# Side-chain variants of a nanobody designed against ArsR2

The target was the arsenic resistance transcriptional regulator ArsR2 from Gammaproteobacteria.

Target sequence: MNPSLLFKCLSDETRLLSTLLIYTENELCVCELMEALDDSQPKISRHLAQLRSCGLLADRRDRQWVYYRLHPDLGSWVHEILATTAGAEKERLSQALDKLHVMQCRPQSCA

Starting nanobody binder, numbered sequentially along its chain: EVQLLESGGGLVQPGGSLRLSCAASGFNVEHNRMSWVRQAPGKGPEWVSGISPFSDKTYYADSVKGRFTISRDNSKNTLYLQMNSLRAEDTAVYYCARPAPRARFGSLNFDYRGQGTLVTVSS

Predicted structure:
Amino acid sequence: MNPSLLFKCLSDETRLLSTLLIYTENELCVCELMEALDDSQPKISRHLAQLRSCGLLADRRDRQWVYYRLHPDLGSWVHEILATTAGAEKERLSQALDKLHVMQCRPQSCA
Amino acid sequence: EVQLLESGGGLVQPGGSLRLSCAASGFNVEHNRMSWVRQAPGKGPEWVSGISPFSDKTYYADSVKGRFTISRDNSKNTLYLQMNSLRAEDTAVYYCARPAPRARFGSLNFDYRGQGTLVTVSS
Repeated sequence: MNPSLLFKCLSDETRLLSTLLIYTENELCVCELMEALDDSQPKISRHLAQLRSCGLLADRRDRQWVYYRLHPDLGSWVHEILATTAGAEKERLSQALDKLHVMQCRPQSCA
Repeated sequence: EVQLLESGGGLVQPGGSLRLSCAASGFNVEHNRMSWVRQAPGKGPEWVSGISPFSDKTYYADSVKGRFTISRDNSKNTLYLQMNSLRAEDTAVYYCARPAPRARFGSLNFDYRGQGTLVTVSS
């Protein structure tokens, strides 16, 4: 991961917000991102695949669910950029996080 | 390395007040969900309160609602629990905790938990 690749990977609104939500929640699935961002499964799934392809996210499978987290090999400088960006976006993140925290159908295997 | 250090516990009379503190290091309290959990002698753990990342949205167990207030000071990276109108039933070891990924508020599933601080409410 280098800075040019990171900023290319985050140059989309949906990818940026998805990454910041995962940074904040540590791990999320597609259905949670759909709820938080009020967006469709095909669009969210496509953006998550791009985030994984660029090396920003890693996934794990648990039964029928796929969960995404920040890639474990990311340098501290990436975490610092995400932390600063999350602070700058806290109003939008807070609204999206409120949707997650009242979501009735979060996957039971992770709660 | 993540560390959570609780303080402020002690002996207090029924009806009294205490403020617990939790100094965090290795992560940013503002950017994480945070909870208080307690364990009374001879009982299982009980979730007490939680606070959302970035906002002041707070959550409470019914047993403490209206008496306890969770808050944080982002400049000190510290979580607080103000406990008012204390009762004998509030006697417990209190822990601050960071919920595990995907755990809901009200869950007892945590990534990290401190050593705890003892609160004794007794005449």

All structures were computer models, and the effects on binding were predicted from them rather than measured.

## 1. Positions 52 and 103

The first design changed the binder from S to R at position 52 and from A to V at position 103, and it scored about level with the start. In CDR2, S52 had formed a hydrogen bond with target H101. Arginine instead lay against that residue and formed a salt bridge with target D98. Neither side chain at position 103, in CDR3, made lasting contact. Binder R102 lost its packing against target P107, which may have offset the new salt bridge. The start remained the current lead.

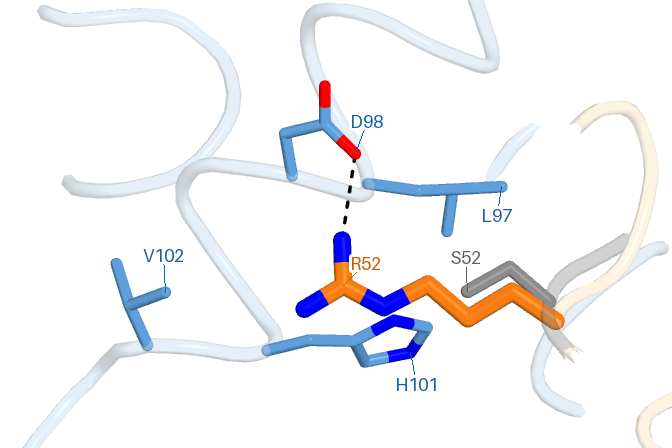
S to R at position 52, with the old side chain in gray, the new one in orange and target L97, D98, H101 and V102 in blue. Here and below, any dashes link polar atoms that lie close in one sampled model; the description keeps to bonds found in a majority of the models.

## 2. Position 54

With F to L at position 54, predicted affinity was lower. This CDR2 phenylalanine had rested against target T24, A86, K90, L93 and L97, all in helices. The leucine variant could not be placed reliably, so its contacts were unknown, but a smaller side chain probably covered this largely nonpolar patch less well. F54 was kept.

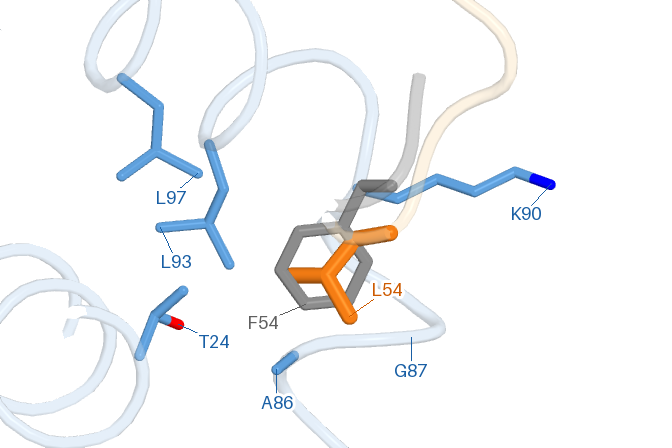
F to L at position 54, shown with target T24, A86, K90, L93 and L97.

## 3. Positions 28 and 102

Combining N to Y at position 28 with R to H at position 102 gave a design that was predicted to bind better. In CDR1, N28 had made no stable contact, and tyrosine only grazed target Y23 and A83.

In CDR3, R102 had packed against target E27, Y67 and P107 and formed a salt bridge with target E32, but it lay near the positive charge of target R106. Histidine hydrogen-bonded to target E27 and E32, fitted against target L28, Y67 and Q108, and made a backbone hydrogen bond to target R106. Binder P53 also gained contact with target H101. A compact, mostly neutral ring plausibly satisfied the acidic residues with less repulsion, although the changes were not separated. Both were carried into the new lead.

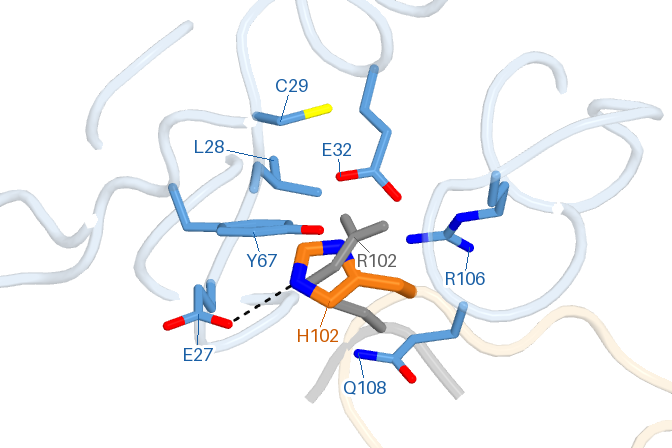
R to H at position 102, among target E27, L28, E32, Y67, R106 and Q108.

## 4. Positions 31 and 105

The design with H to S at position 31 and F to N at position 105 scored far below the current lead. H31, in CDR1, had hydrogen-bonded to target Y23 and packed against target Y23 and A83, while F105, in CDR3, had leaned on target H101 in the starting model. No dependable arrangement emerged for the variant. Replacing rings with small polar groups probably removed useful packing at either site or both, and neither change was kept.

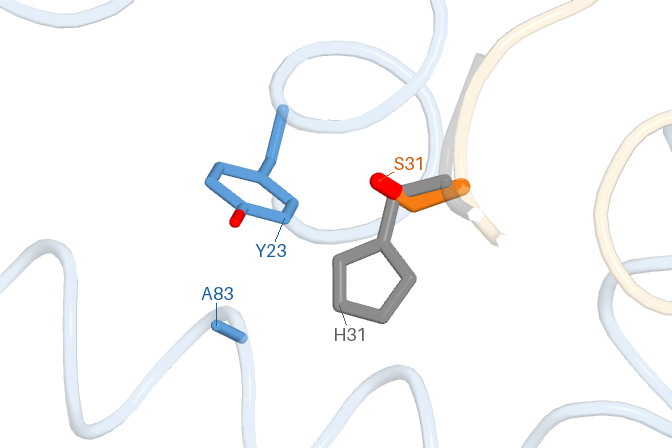
H to S at position 31, beside target Y23 and A83.

## 5. Positions 31 and 55

H to Y at position 31, together with S to T at position 55, was strongly disfavored by the calculation. S55, in CDR2, had only brushed target S94, whereas H31 had been hydrogen-bonded to target Y23. The variant's position on the target was uncertain. Tyrosine may have been too long to reproduce the histidine's geometry, though threonine could also have contributed. The lead was unchanged.

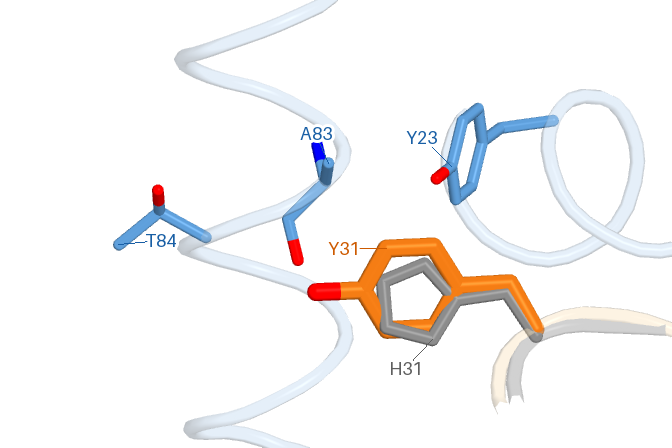
H to Y at position 31, overlaid on the earlier design's pose near target Y23, A83 and T84.

## 6. Positions 33 and 104

Changing R to Y at position 33 and R to S at position 104 lowered predicted affinity. R33, in CDR1, had formed a salt bridge with target E25 and contacted target H101, despite lying near target R106. Tyrosine hydrogen-bonded to and packed against target E25 and H101, but offered no charge.

In CDR3, the faint contacts of R104 along the target's C-terminal region shrank to a light touch on target R106, and binder P53 lost contact with target H101. The missing salt bridge was a plausible cause, though not an isolated one. Both arginines were retained.

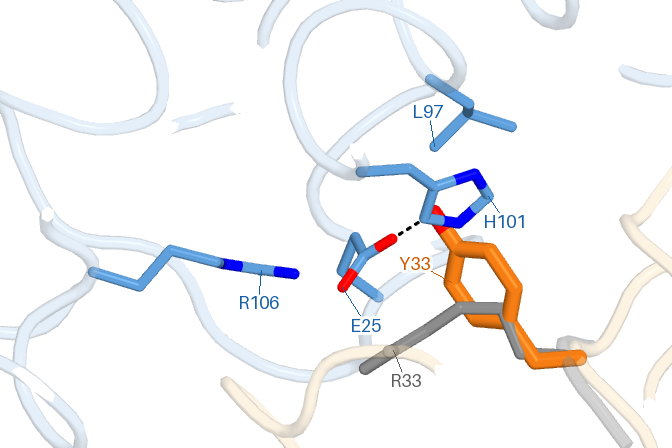
R to Y at position 33, with target E25, L97, H101 and R106.

## 7. Position 102

After H to Y at position 102, the nanobody was predicted to bind far worse. Histidine had linked target E27 and E32 through hydrogen bonds while fitting against target L28, Y67 and Q108. The tyrosine variant gave no trustworthy model of the complex. Its larger ring, with a single hydroxyl at the tip, presumably could not stand in for the ring nitrogens of histidine. H102 stayed.

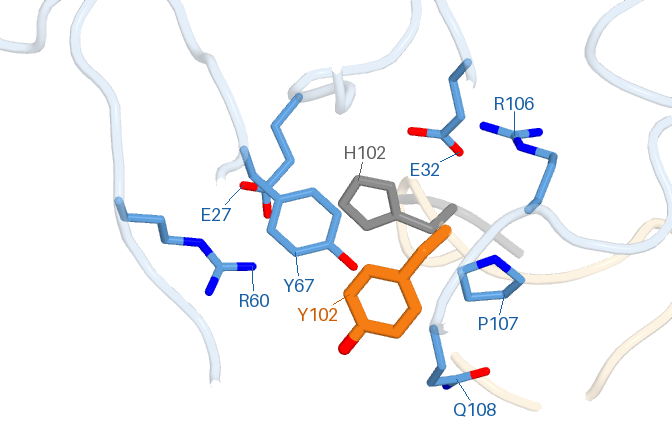
H to Y at position 102, near target E27, E32, Y67, R106 and Q108.

## 8. Positions 55 and 109

A design carrying S to D at position 55 and N to Q at position 109 scored above the current lead. Aspartate packed against target S94, which serine had scarcely reached, although it brought a negative charge near target D98. At position 109, in CDR3, both amides only skimmed target Q108. Closer packing at position 55 may have outweighed the repulsion, but neither change was tested alone. This design became the lead.

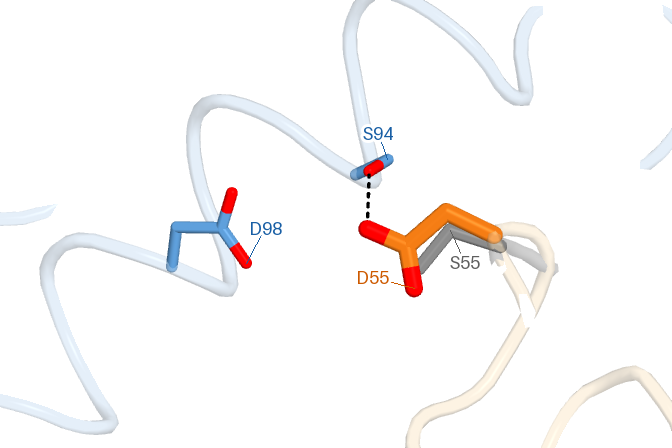
S to D at position 55, beside target S94 and D98.

## 9. Position 102

Reverting from H to R at position 102 was disfavored by the calculation. Arginine formed a salt bridge with target E27 and a hydrogen bond to its backbone, and binder R104 gained a hydrogen bond to the backbone of target M103. However, the histidine's hydrogen bond to target E32 and its packing against target L28 disappeared, and the new charge sat near target R60. The result suggested that fit mattered more than positive charge at this site of mixed charges. The lead kept histidine.

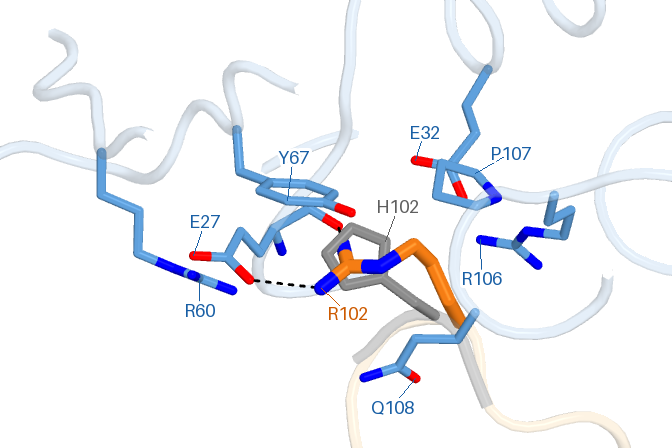
H to R at position 102, among target E27, E32, R60, Y67 and R106.

## 10. Position 98

The change from R to Y at position 98 gave lower predicted affinity. Arginine, at the base of CDR3, had made only marginal contact with target N26, whereas tyrosine packed against it and formed a hydrogen bond. These added contacts did not explain the result, and the change was dropped.

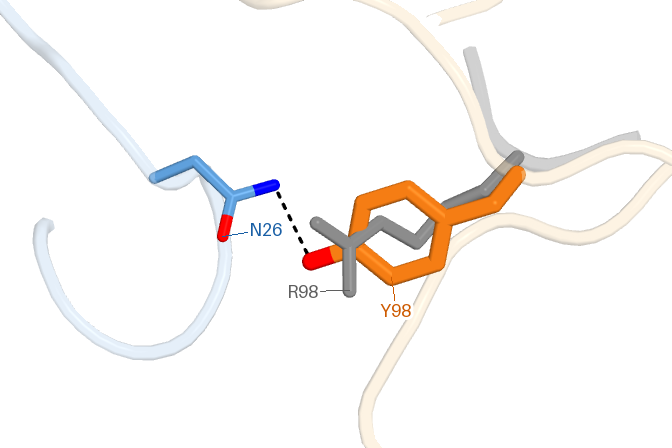
R to Y at position 98, next to target N26.

## 11. Positions 31 and 54

With H to F at position 31 and F to L at position 54, the design scored far below the current lead and was set aside. Its contacts could not be modelled with confidence. Phenylalanine had no way to make the histidine's hydrogen bond to target Y23, and leucine offered less surface to target A86, K90, L93 and L97. Leucine alone had been disfavored in design 2, so the losses may have compounded.

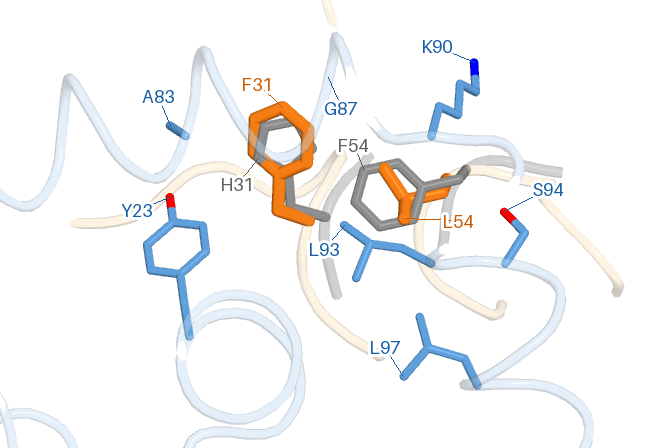
H to F at position 31 and F to L at position 54, with target Y23, A83, K90, L93 and L97.

## 12. Positions 30 and 102

Pairing E to Y at position 30 with H to Y at position 102 made predicted affinity much lower. E30, in CDR1, had been in slight contact with target K90, while H102 had held target E27 and E32. No reliable placement was found for the variant. As in design 7, tyrosine at position 102 could have accounted for the loss, leaving the effect at position 30 unknown. Neither change was adopted.

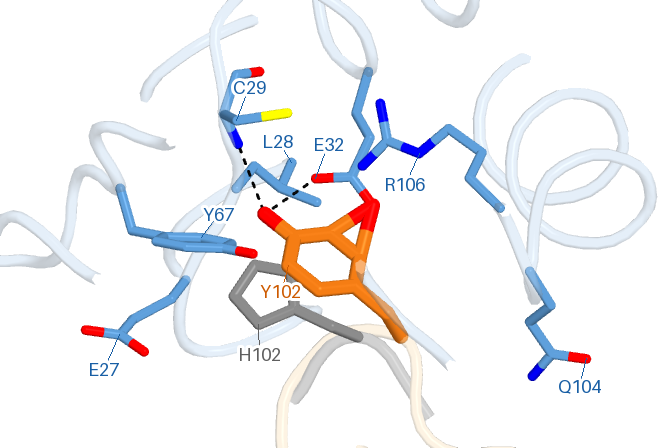
H to Y at position 102, shown with target E27, L28, E32, Y67 and R106.

## 13. Position 52

S to D at position 52 was strongly disfavored by the calculation. Serine had made only glancing contact with target H101 in the current lead, and the variant had no well-defined binding geometry. Repulsion from target D98 was a possible cause, consistent with arginine having reached that residue without an overall penalty in design 1. Serine was retained.

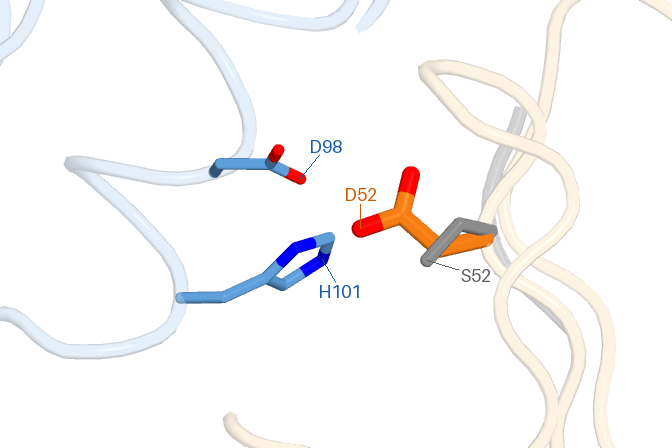
S to D at position 52, overlaid on the earlier design's pose near target D98 and H101.

## 14. Position 31

Made alone, H to F at position 31 gave a design predicted to bind far worse. The complex could not be modelled reliably, but phenylalanine necessarily lacked the polar atoms that had bonded to target Y23. Together with the serine and tyrosine designs, this suggested that the site needed both the size and the hydrogen bonding of histidine, which the lead kept.

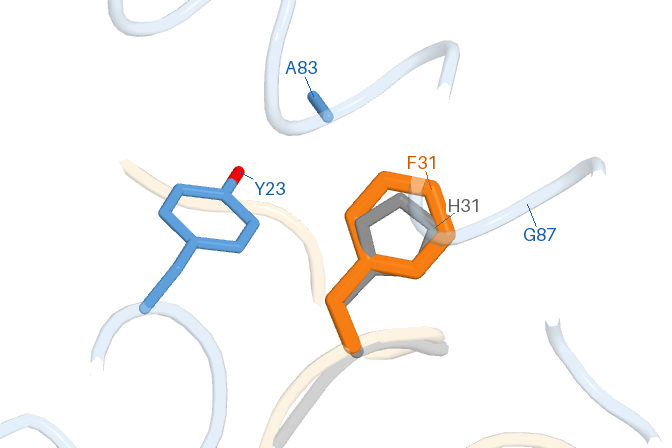
H to F at position 31, beside target Y23, A83 and G87.

## 15. Position 98

The design with R to T at position 98 scored below the current lead. Threonine lost the arginine's faint contact with target N26, while binder H102 gained packing against target E32. Since both more and less contact at position 98 had been disfavored, the interface offered no clear explanation. Arginine may instead have supported the shape of CDR3, and it remained in place.

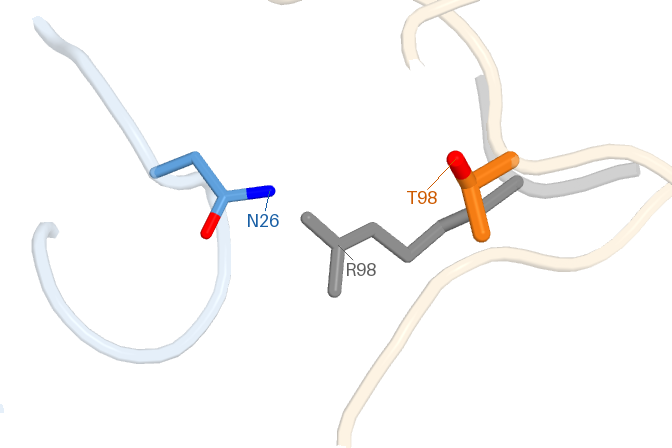
R to T at position 98, next to target N26.

## 16. Positions 33 and 52

When R to W at position 33 was combined with S to E at position 52, predicted affinity was far lower. The new contacts were uncertain. Tryptophan could not preserve the arginine's salt bridge with target E25, and glutamate put an acid where serine had lightly touched target H101, probably close to target D98. These features echoed designs 6 and 13, and either could have been responsible. The lead stayed as it was.

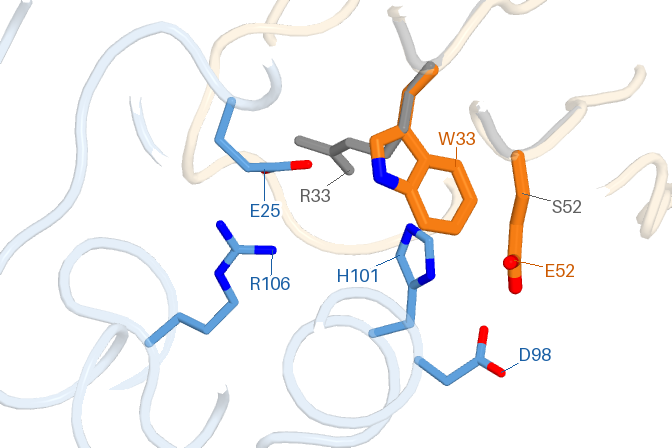
R to W at position 33 and S to E at position 52, overlaid on the earlier design's pose with target E25, D98, H101 and R106.

## 17. Position 32

N to K at position 32 was favored by the calculation. This CDR1 asparagine had hardly reached target T24 and N26. Lysine formed hydrogen bonds with target N26 and the backbone of target Y23. Its longer, flexible side chain probably delivered a donor to acceptors where a target helix gave way to a loop. The change was carried into the new lead.

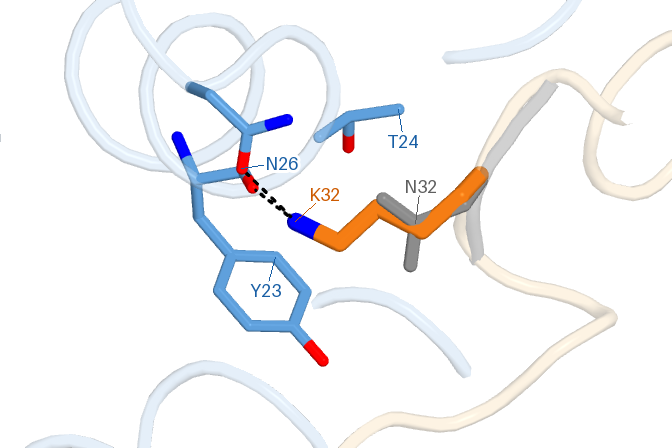
N to K at position 32, with target Y23, T24 and N26.

## 18. Position 54

Repeated in the current lead, F to L at position 54 scored far below it. Leucine still packed against target K90 and L93, but lost the phenylalanine's contacts with target A86 and L97. This supported the inference that a broad aromatic ring was needed to span the helical patch. F54 was again retained.

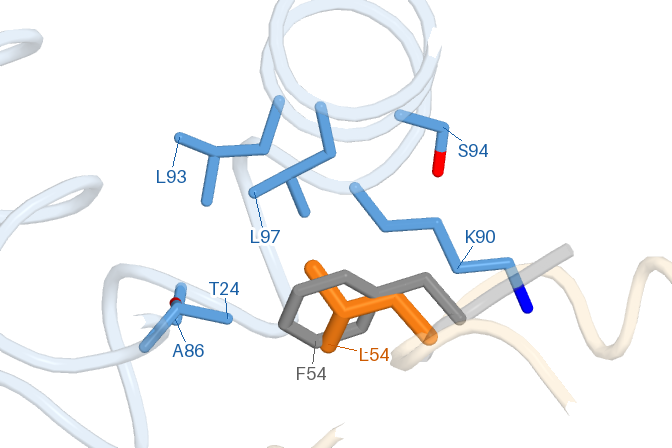
F to L at position 54, among target A86, K90, L93 and L97.

## 19. Positions 32 and 102

A design with K to N at position 32 and H to K at position 102 was predicted to bind much worse and was not kept. It yielded no dependable model. The reversion removed the lysine that had bonded to target Y23 and N26, undoing a favored change. At position 102, lysine probably replaced the ring's hydrogen bonds and packing around target E27, E32 and Y67 poorly, although its share of the loss was unresolved.

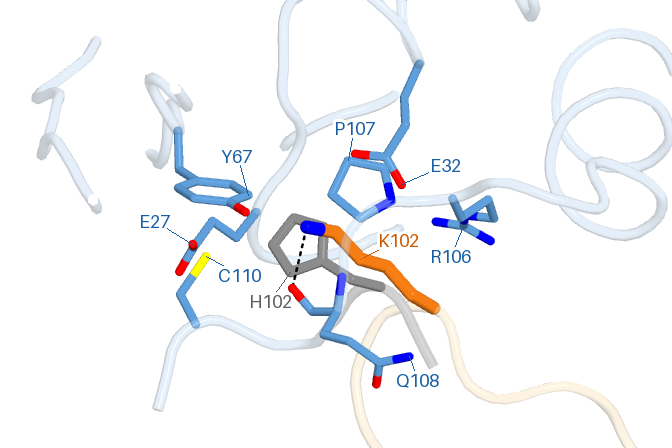
H to K at position 102, near target E27, E32, Y67, R106 and Q108.

## The final design and the preferences of ArsR2

Design 17 was the best overall and scored far above the start. It carried N to Y at position 28, N to K at position 32, S to D at position 55, R to H at position 102 and N to Q at position 109, and its interface was modelled with confidence.

Final sequence: EVQLLESGGGLVQPGGSLRLSCAASGFYVEHKRMSWVRQAPGKGPEWVSGISPFDDKTYYADSVKGRFTISRDNSKNTLYLQMNSLRAEDTAVYYCARPAPHARFGSLQFDYRGQGTLVTVSS

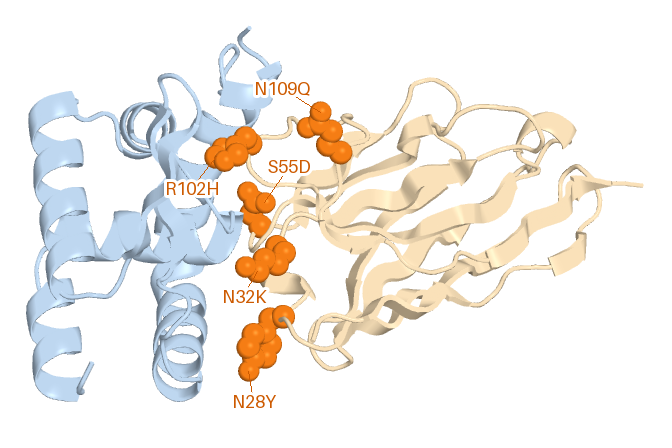
The whole final complex, with the target in pale blue, the binder in pale orange and the side chains that differ from the start as orange spheres.

The predictions favored an interface carried by a ring from each binder CDR. Position 31 called for histidine, hydrogen-bonded to target Y23, and position 54 for phenylalanine, spread across target A86, K90, L93 and L97. At position 102, histidine engaged target E27 and E32 and packed against target Y67.

Around these rings, the calculation favored a long donor, K32, reaching target N26 and the backbone of target Y23, and designs that kept R33 paired with target E25. Binder E30 and K57 formed salt bridges with target K90 and D98, respectively, in the final model, although their value was not isolated. Binder Y28, D55 and Q109 were supported only as parts of paired changes.

The predictions argued against leucine at position 54, phenylalanine at position 31, tyrosine or a long cation at position 102, and an acid at position 52. They also favored keeping binder R98 despite its slight contact, since an added hydrogen bond there did not bring higher predicted affinity.